User: How does this starting antibody Fv sit on its target, a MerR family transcriptional regulator from Bacteroidota?

Target, possibly a single domain: MTNNEYITLASLCDHYQIEMTFIEDLKNNDLLEITYLENAPCIHQEALRHLEKMFRLHQDLQINVAGIDAVFHLLNQVEDLQHQIQNLQHRLQIYE

Starting design: VH: QVQLVQSGAEVKKPGSSVKVSCKASGYSLLNSYINWVRQAPGQGLEYLGIINFFAGTPNYNEKFKGRVTITADKSTSTAYMELSSLRSEDTAVYYCARSRRISSPYFIPFTVWGQGTMVTVSS VL: DVVMTQSPLSLPVTLGQPASISCRSSQSLVDSRGHNQLYWFQQRPGQSPRRLIYQASNRDSGVPDRFSGSGSGTDFTLKISRVEAEDVGVYYCMQLLEFPYTFGQGTKLEIK

Co-folded model of the target and the binder:
């Protein structure tokens, strides 16, 4: 089992200057999982990169939670299409 | 506040089909998977299948492949599960449940459940 | 398919006493990232299932701290430190490692 790489919400909010209300909005829209370790709310380190992207969209571009969801939908579509392109390119190379 | 609202109870004859709807309220189904689960009276939970809501791509439990069809209507934010060739043992409460794709490989599974739809199959 | 086996299937408990529910899988539930893909659900009478514990040991927001999950690999446990009247219902483990996803049989918790 990998280690327990959890960050408390208090530490996260202090470090990144993120408002707790934004974290609550993400949770309420199923964009972030919060767990309790020793009765402190925490997130997993693997979610930190995702949260940073959501925070930048909110803070820097003033995009609300619904808009963040739409942005991530489009980013996931781009990623899926890039994988499809890579697969097709590999198949074409076989026929060269 | 996110909710999944399912269609009402149905009584069906053996050999017929039933189509249960599952409508999202208060949120978008972008990046959502809708799972279908059933529960026969007094019995445990049984998994039927899943759909990637936006792509419309389903995957079925092999036990039900050929009888179950799962679809999505993006314009109404509604997923459907249709079960054909009904038998008395298909009598159950049918649930939809949402899982979220956030960013590969990060998913948030089974956080929102519909209220359930009772389907009774009797002659 | 991955077989999930719960024990006990019926669990009468005195109010205020602890309860423990076992779940065993036919294969390891550890994914390539080292996470146990084992989930616990509570179904109160007449209600839809509710997620309690995700990835074996992580308690969901809004779930009382008397609930805890533990275990790894093939053997998992849900514990309730002090059972309350509102805890009556059926508890299910579920694996999300391999499609089709599968549930344990359920454990009916009752106050005796």
């Amino acid at each position: 089992m990998t280690n327990n790489e959890y960050i408390t919400l208090a530490s996260l909010c202090d470090h990144y200057q993120i408002e707790m209300t934004f974290i609550e909005d993400l949770k309420n829209n199923d964009l972030l999982e919060i767990t309790y370790l020793e009765n402190a709310p925490c997130i997993h380190q693997e979610a930190l990169r995702h949260l940073e992207k959501m925070f930048r969209l909110h803070q820097d571009l003033q995009i609300n939670v619904a808009g963040i969801d739409a942005v991530f939908h489009l980013l996931n579509q781009v990623e899926d299409l890039q994988h499809q392109i890579q697969n097709l390119q590999h198949r074409l190379q076989i026929y060269e | 506040q996110v909710q999944l609202v399912q269609s009402g109870a149905e009584v069906k004859k053996p050999g017929s089909s039933v189509k249960v709807s599952c409508k999202a309220s208060g949120y978008s189904l972008l990046n959502s998977y809708i799972n279908w689960v059933r529960q026969a009276p007094g019995q445990g939970l049984e998994y039927l299948g899943i759909i990637n809501f936006f792509a419309g791509t389903p995957n079925y439990n092999e036990k039900f492949k050929g009888r179950v069809t799962i679809t999505a209507d993006k314009s109404t934010s509604t997923a459907y599960m249709e079960l054909s060739s009904l038998r008395s043992e298909d009598t159950a409460v049918y649930y939809c449940a949402r899982s979220r794709r956030i960013s590969s490989p990060y998913f948030i599974p089974f956080t929102v459940w519909g209220q359930g739809t009772m389907v009774t199959v009797s002659s | 398919d991955v077989v999930m086996t719960q024990s006990p299937l019926s669990l009468p408990v005195t109010l205020g006493q602890p309860a423990s529910i076992s779940c065993r899988s036919s294969q390891s539930l550890v994914d390539s990232r080292g996470h146990n893909q084992l989930y616990w659900f509570q179904q109160r009478p007449g209600q839809s299932p509710r997620r309690l514990i995700y990835q074996a040991s992580n308690r969901d927001s809004g779930v009382p701290d008397r609930f805890s999950g533990s275990g790894s690999g093939t053997d998992f446990t849900l514990k309730i430190s002090r059972v309350e009247a509102e805890d009556v219902g059926v508890y299910y483990c579920m694996q999300l490692l391999e499609f089709p996803y599968t549930f344990g049989q359920g454990t009916k918790l009752e106050i005796k």

Model: Every structure and binding effect here is inferred by computation, not measured. H: and L: mark the antibody's heavy and light chains, each numbered sequentially; target residues have no prefix.

CDR-H3 lays H:I102, H:Y106 and H:I108 across a patch formed by L31, L32, E33, A47, H50 and F72. CDR-H1 and CDR-H2 meet the helix carrying H73, CDR-L1 reaches E46, and CDR-L2 runs beside the strand at T35 and Y36.

User: What do F to H at position H:54 and R to W at L:59 do together?

Model: Predicted binding is reduced. The histidine still lies against H73 and Q77 and adds a hydrogen bond to Q77. The tryptophan rests on L37, giving up a backbone hydrogen bond to T35 and contact with Y36. H:Y106 also loses its bond to the E33 backbone. Neither substitution can be blamed alone.

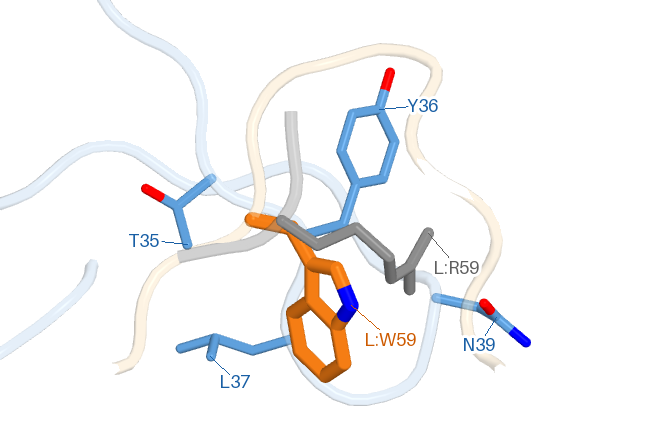
R to W at L:59 near T35, Y36 and L37, with the old side chain gray, the new one orange and target residues blue. In every panel, a dashed line is a polar contact in that particular model; the text follows the consensus of the predictions, so the two can differ.

User: What about L to V at H:30 with Y to G at H:106?

Model: This variant has sharply reduced predicted binding, and no reliable bound structure emerges. Glycine removes the ring that covers A47 and H50, while valine shortens a side chain touching A70 and H73; either loss could matter.

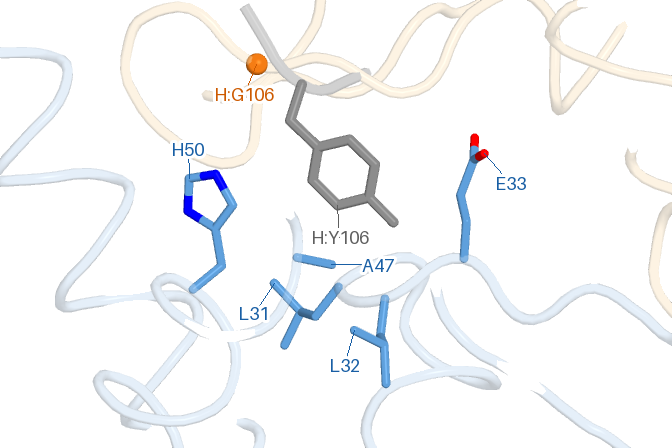
Y to G at H:106, with E33, A47 and H50.

User: And R to D at H:101 with S to N at H:104?

Model: Predicted binding is essentially unchanged. H:101 loses its salt bridges to E79 and D80 and only grazes N76, while H:104 loses its faint contact with N76 and E79. H:T111 gains packing against D30. Those salt bridges may contribute little, as is common for charge pairs exposed to water.

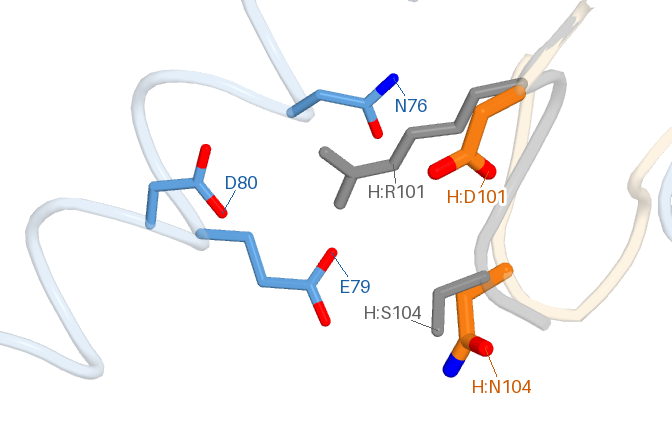
R to D at H:101 and S to N at H:104, near N76, E79 and D80.

User: How does F to G at H:54 fare with A to K at H:55?

Model: The pair reduces predicted binding. Lysine reaches D80 for a salt bridge where alanine has no stable contact, but glycine abandons H73 and Q77, and H:L30 leaves A70. The lost packing plausibly outweighs the new charge pair.

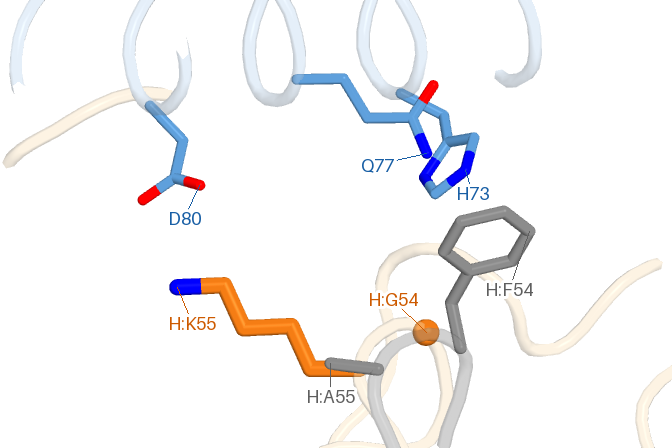
F to G at H:54 and A to K at H:55, beside H73, Q77 and D80.

User: What does I to F at H:102 do alone?

Model: Predicted binding is reduced, so the starting design remains the running best. Isoleucine fits among L31, H50 and F72, with its backbone bonded to N76. A rigid ring may be too bulky there, though this variant's placement is too uncertain to tell.

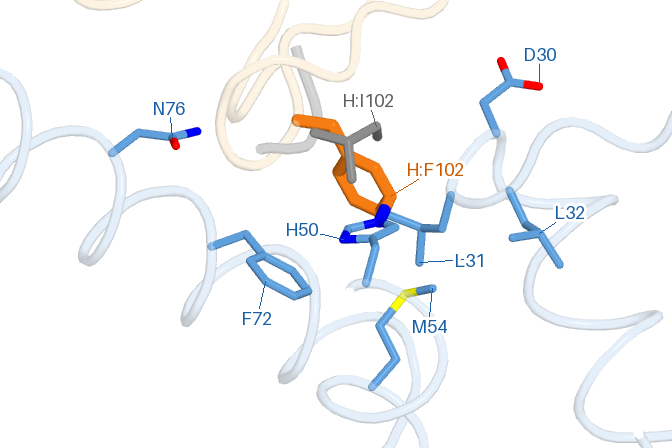
I to F at H:102, among L31, H50, F72 and N76.

User: And P to D at H:105?

Model: Predicted binding is improved, and this variant becomes the running best. Proline makes no lasting contact, whereas aspartate forms a salt bridge from CDR-H3 to R49, which probably helps. The light chain adjusts too: L:R59 bonds backbone to backbone with Y36, L:D65 meets N39, and L:D60 no longer crowds the similarly charged E33.

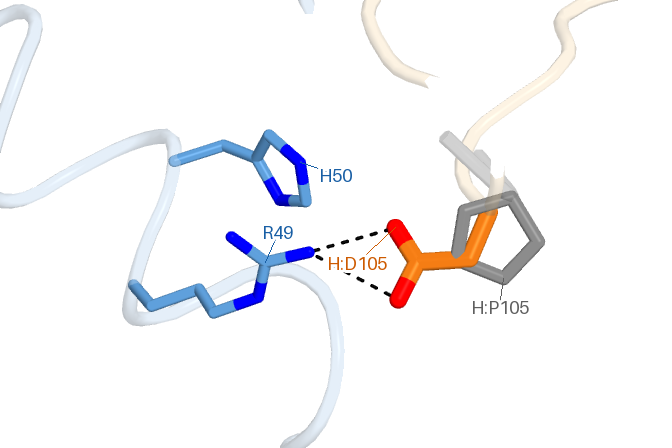
P to D at H:105, next to R49 and H50.

User: On that background, what comes of F to Y at H:54?

Model: It leaves predicted binding about the same and is not kept. Either ring rests on H73, and the added hydroxyl finds no partner. Elsewhere, L:D65 loses touch with N39.

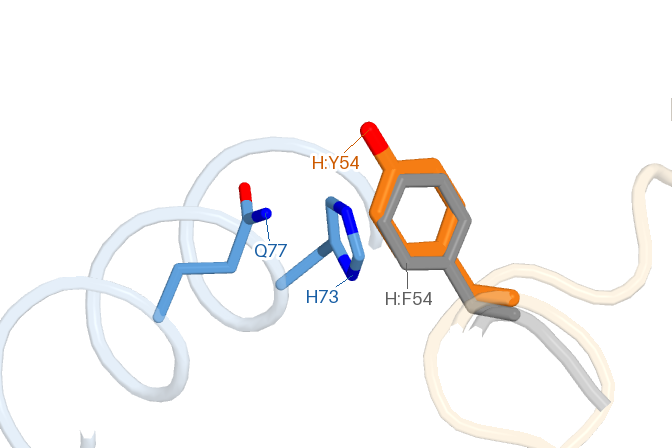
F to Y at H:54, beside H73 and Q77.

User: What about Y to F at H:106?

Model: Here predicted binding is reduced. The ring still covers A47 and H50, but without the hydroxyl the hydrogen bond to the E33 backbone disappears. Since nothing else is substituted, that bond appears to matter.

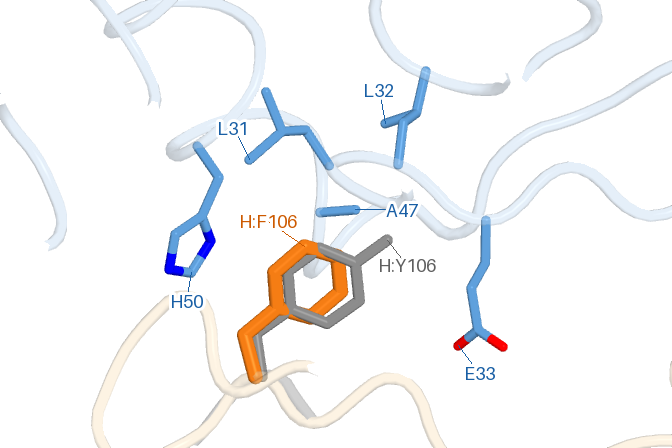
Y to F at H:106, with E33, A47 and H50.

User: How do I to M at H:108 and V to L at H:112 fare?

Model: Together they reduce predicted binding. Methionine retains the contacts with L31, L32 and E33 and adds D30, while leucine loses valine's slight touch on D30. A hydrogen bond from H:N31 to H73 also goes. These contacts do not clearly explain the decline, though methionine's flexibility could carry a cost.

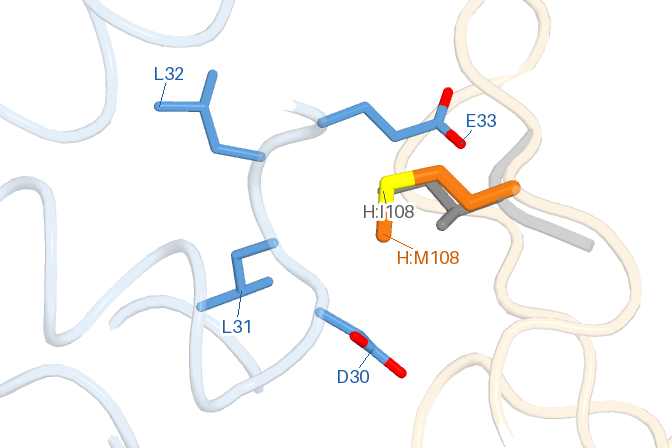
I to M at H:108, along D30, L31, L32 and E33.

User: What follows from R to K at H:100 with S to D at L:61?

Model: Predicted binding is improved, and both substitutions join H:D105 in the running best. Like arginine, lysine bonds to the N29 backbone, touches D30 and pairs with D69. At L:61, serine only rests against K27, while aspartate adds a salt bridge to it, plus packing and a hydrogen bond with Y36. This comes despite losing the backbone bond between L:R59 and Y36, among other contacts. The aspartate offers a plausible explanation, but the two effects are not separated.

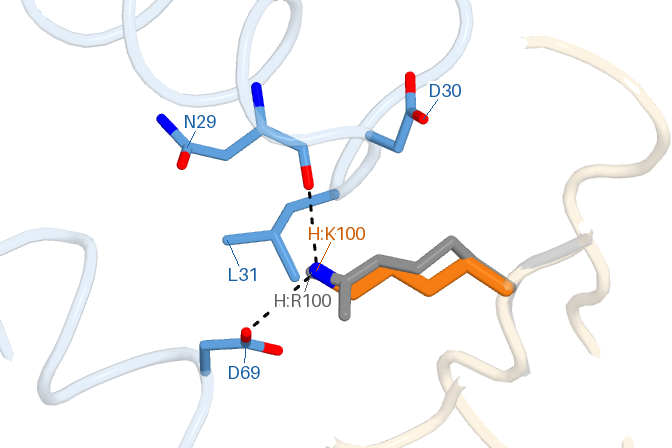
R to K at H:100, near N29, D30 and D69.

User: What does F to Y at H:54 do in this setting?

Model: Again, predicted binding is practically unchanged. Tyrosine holds on to H73 but not Q77, and the running best keeps phenylalanine.

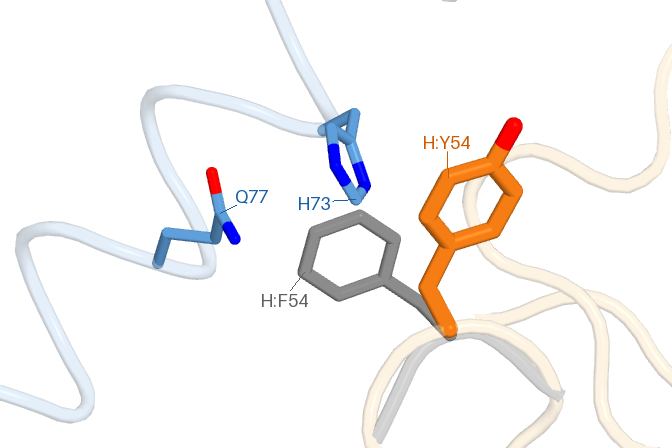
F to Y at H:54, with H73 and Q77.

User: And A to K at H:55 by itself?

Model: Predicted binding stays about level, so alanine remains. Lysine merely brushes D80, and H:R101 gains a backbone bond to N76. This points to glycine at H:54 as the likelier problem in the earlier pair, although the background differs.

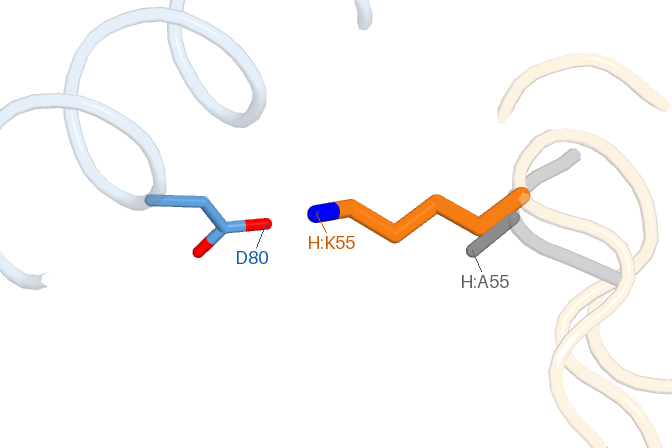
A to K at H:55, near D80.

User: What happens with N to L at H:31?

Model: This substitution improves predicted binding and enters the running best. Asparagine touches H73 and hydrogen-bonds to D69 and N76; leucine instead lies against D69, F72 and H73. H:L30 gains a backbone bond to H73, while H:R101 loses its N76 packing and D80 salt bridge. Covering this helix face with a nonpolar side chain seems worth more than polar bonds that water could also supply.

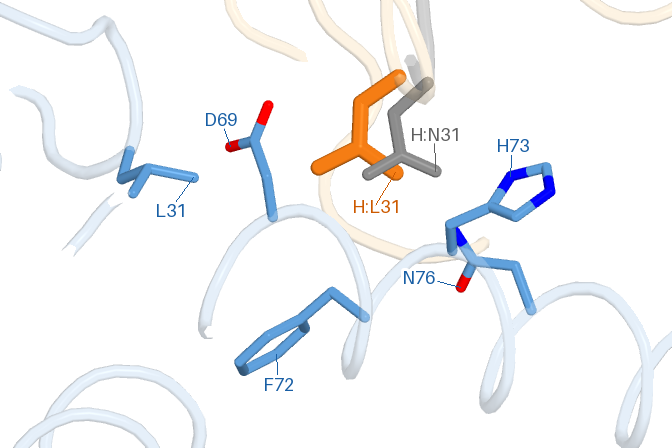
N to L at H:31, against D69, F72, H73 and N76.

User: What about Y to Q at H:106 with D to F at L:60?

Model: Predicted binding is greatly reduced, with no trustworthy arrangement of the complex. Tyrosine contacts L32, A47 and H50 and bonds to E33, whereas L:D60 only skims I34 and Y36. Losing the ring fits the other results at H:106, but the bulky phenylalanine may contribute.

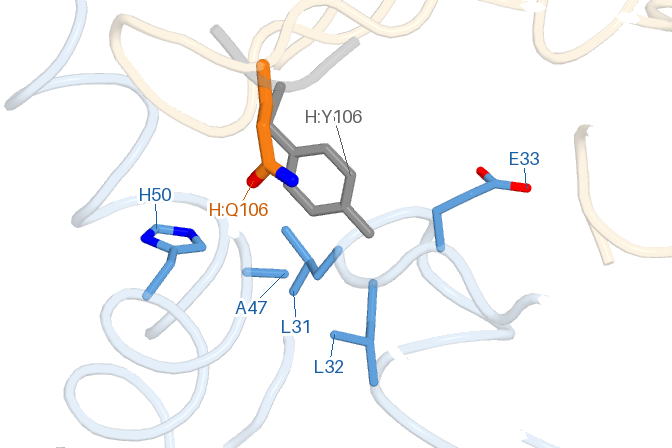
Y to Q at H:106, among L32, E33, A47 and H50.

User: And Y to F at H:106 with D to N at L:61?

Model: The result is reduced predicted binding. Phenylalanine keeps A47 and H50 but loses L32 and the E33 backbone bond. Asparagine keeps the packing and the Y36 hydrogen bond but cannot form the K27 salt bridge. L:N58 also stops packing against Y6. Each substitution's share is unknown.

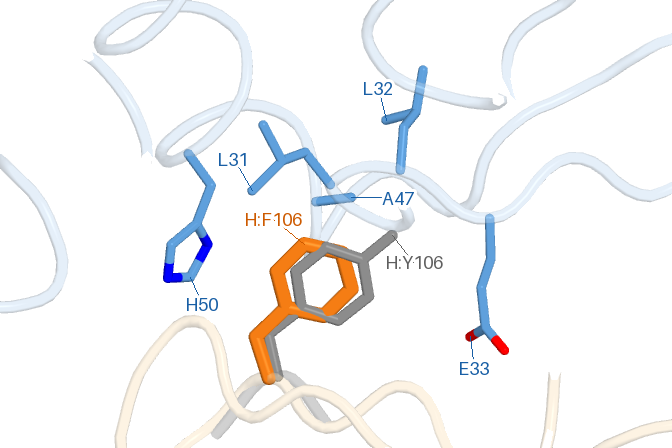
Y to F at H:106, beside L32, E33, A47 and H50.

User: Which design is best overall?

Model: It combines N to L at H:31, R to K at H:100, P to D at H:105 and S to D at L:61. Its predicted binding is greatly improved over the start, and its interface is modelled with confidence.

Final design: VH: QVQLVQSGAEVKKPGSSVKVSCKASGYSLLLSYINWVRQAPGQGLEYLGIINFFAGTPNYNEKFKGRVTITADKSTSTAYMELSSLRSEDTAVYYCARSKRISSDYFIPFTVWGQGTMVTVSS VL: DVVMTQSPLSLPVTLGQPASISCRSSQSLVDSRGHNQLYWFQQRPGQSPRRLIYQASNRDDGVPDRFSGSGSGTDFTLKISRVEAEDVGVYYCMQLLEFPYTFGQGTKLEIK

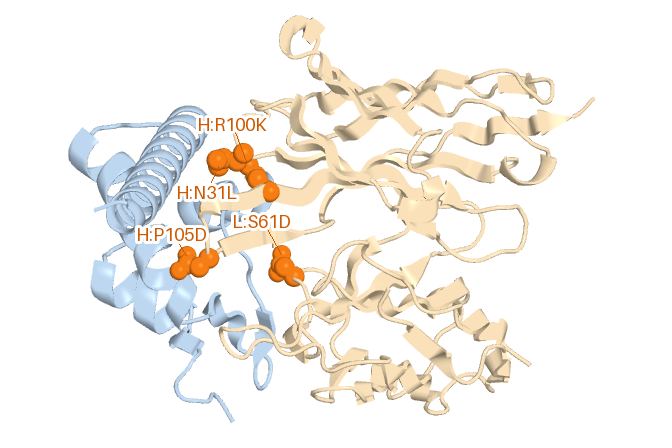
The final complex, with the target pale blue, the binder pale orange and side chains that differ from the start as orange spheres.

User: What does this target want from a binder?

Model: The predictions favor a nonpolar center over L31, L32, A47 and F72, with isoleucines at H:102 and H:108 and tyrosine at H:106, whose hydroxyl reaches the E33 backbone. Along the H73 helix, they favor leucine at H:31, beside the retained H:L30, and phenylalanine or tyrosine at H:54. Around these, the preferred design matches charges: aspartate at H:105 for R49, aspartate at L:61 for K27, and a positive residue at H:100 for D69. Charges facing E79 and D80 appear to add little.

The clearest things to avoid are replacing H:Y106 and putting phenylalanine at H:102. Glycine or histidine at H:54, tryptophan at L:59 and methionine at H:108 also look unfavorable, though that evidence comes only from paired substitutions.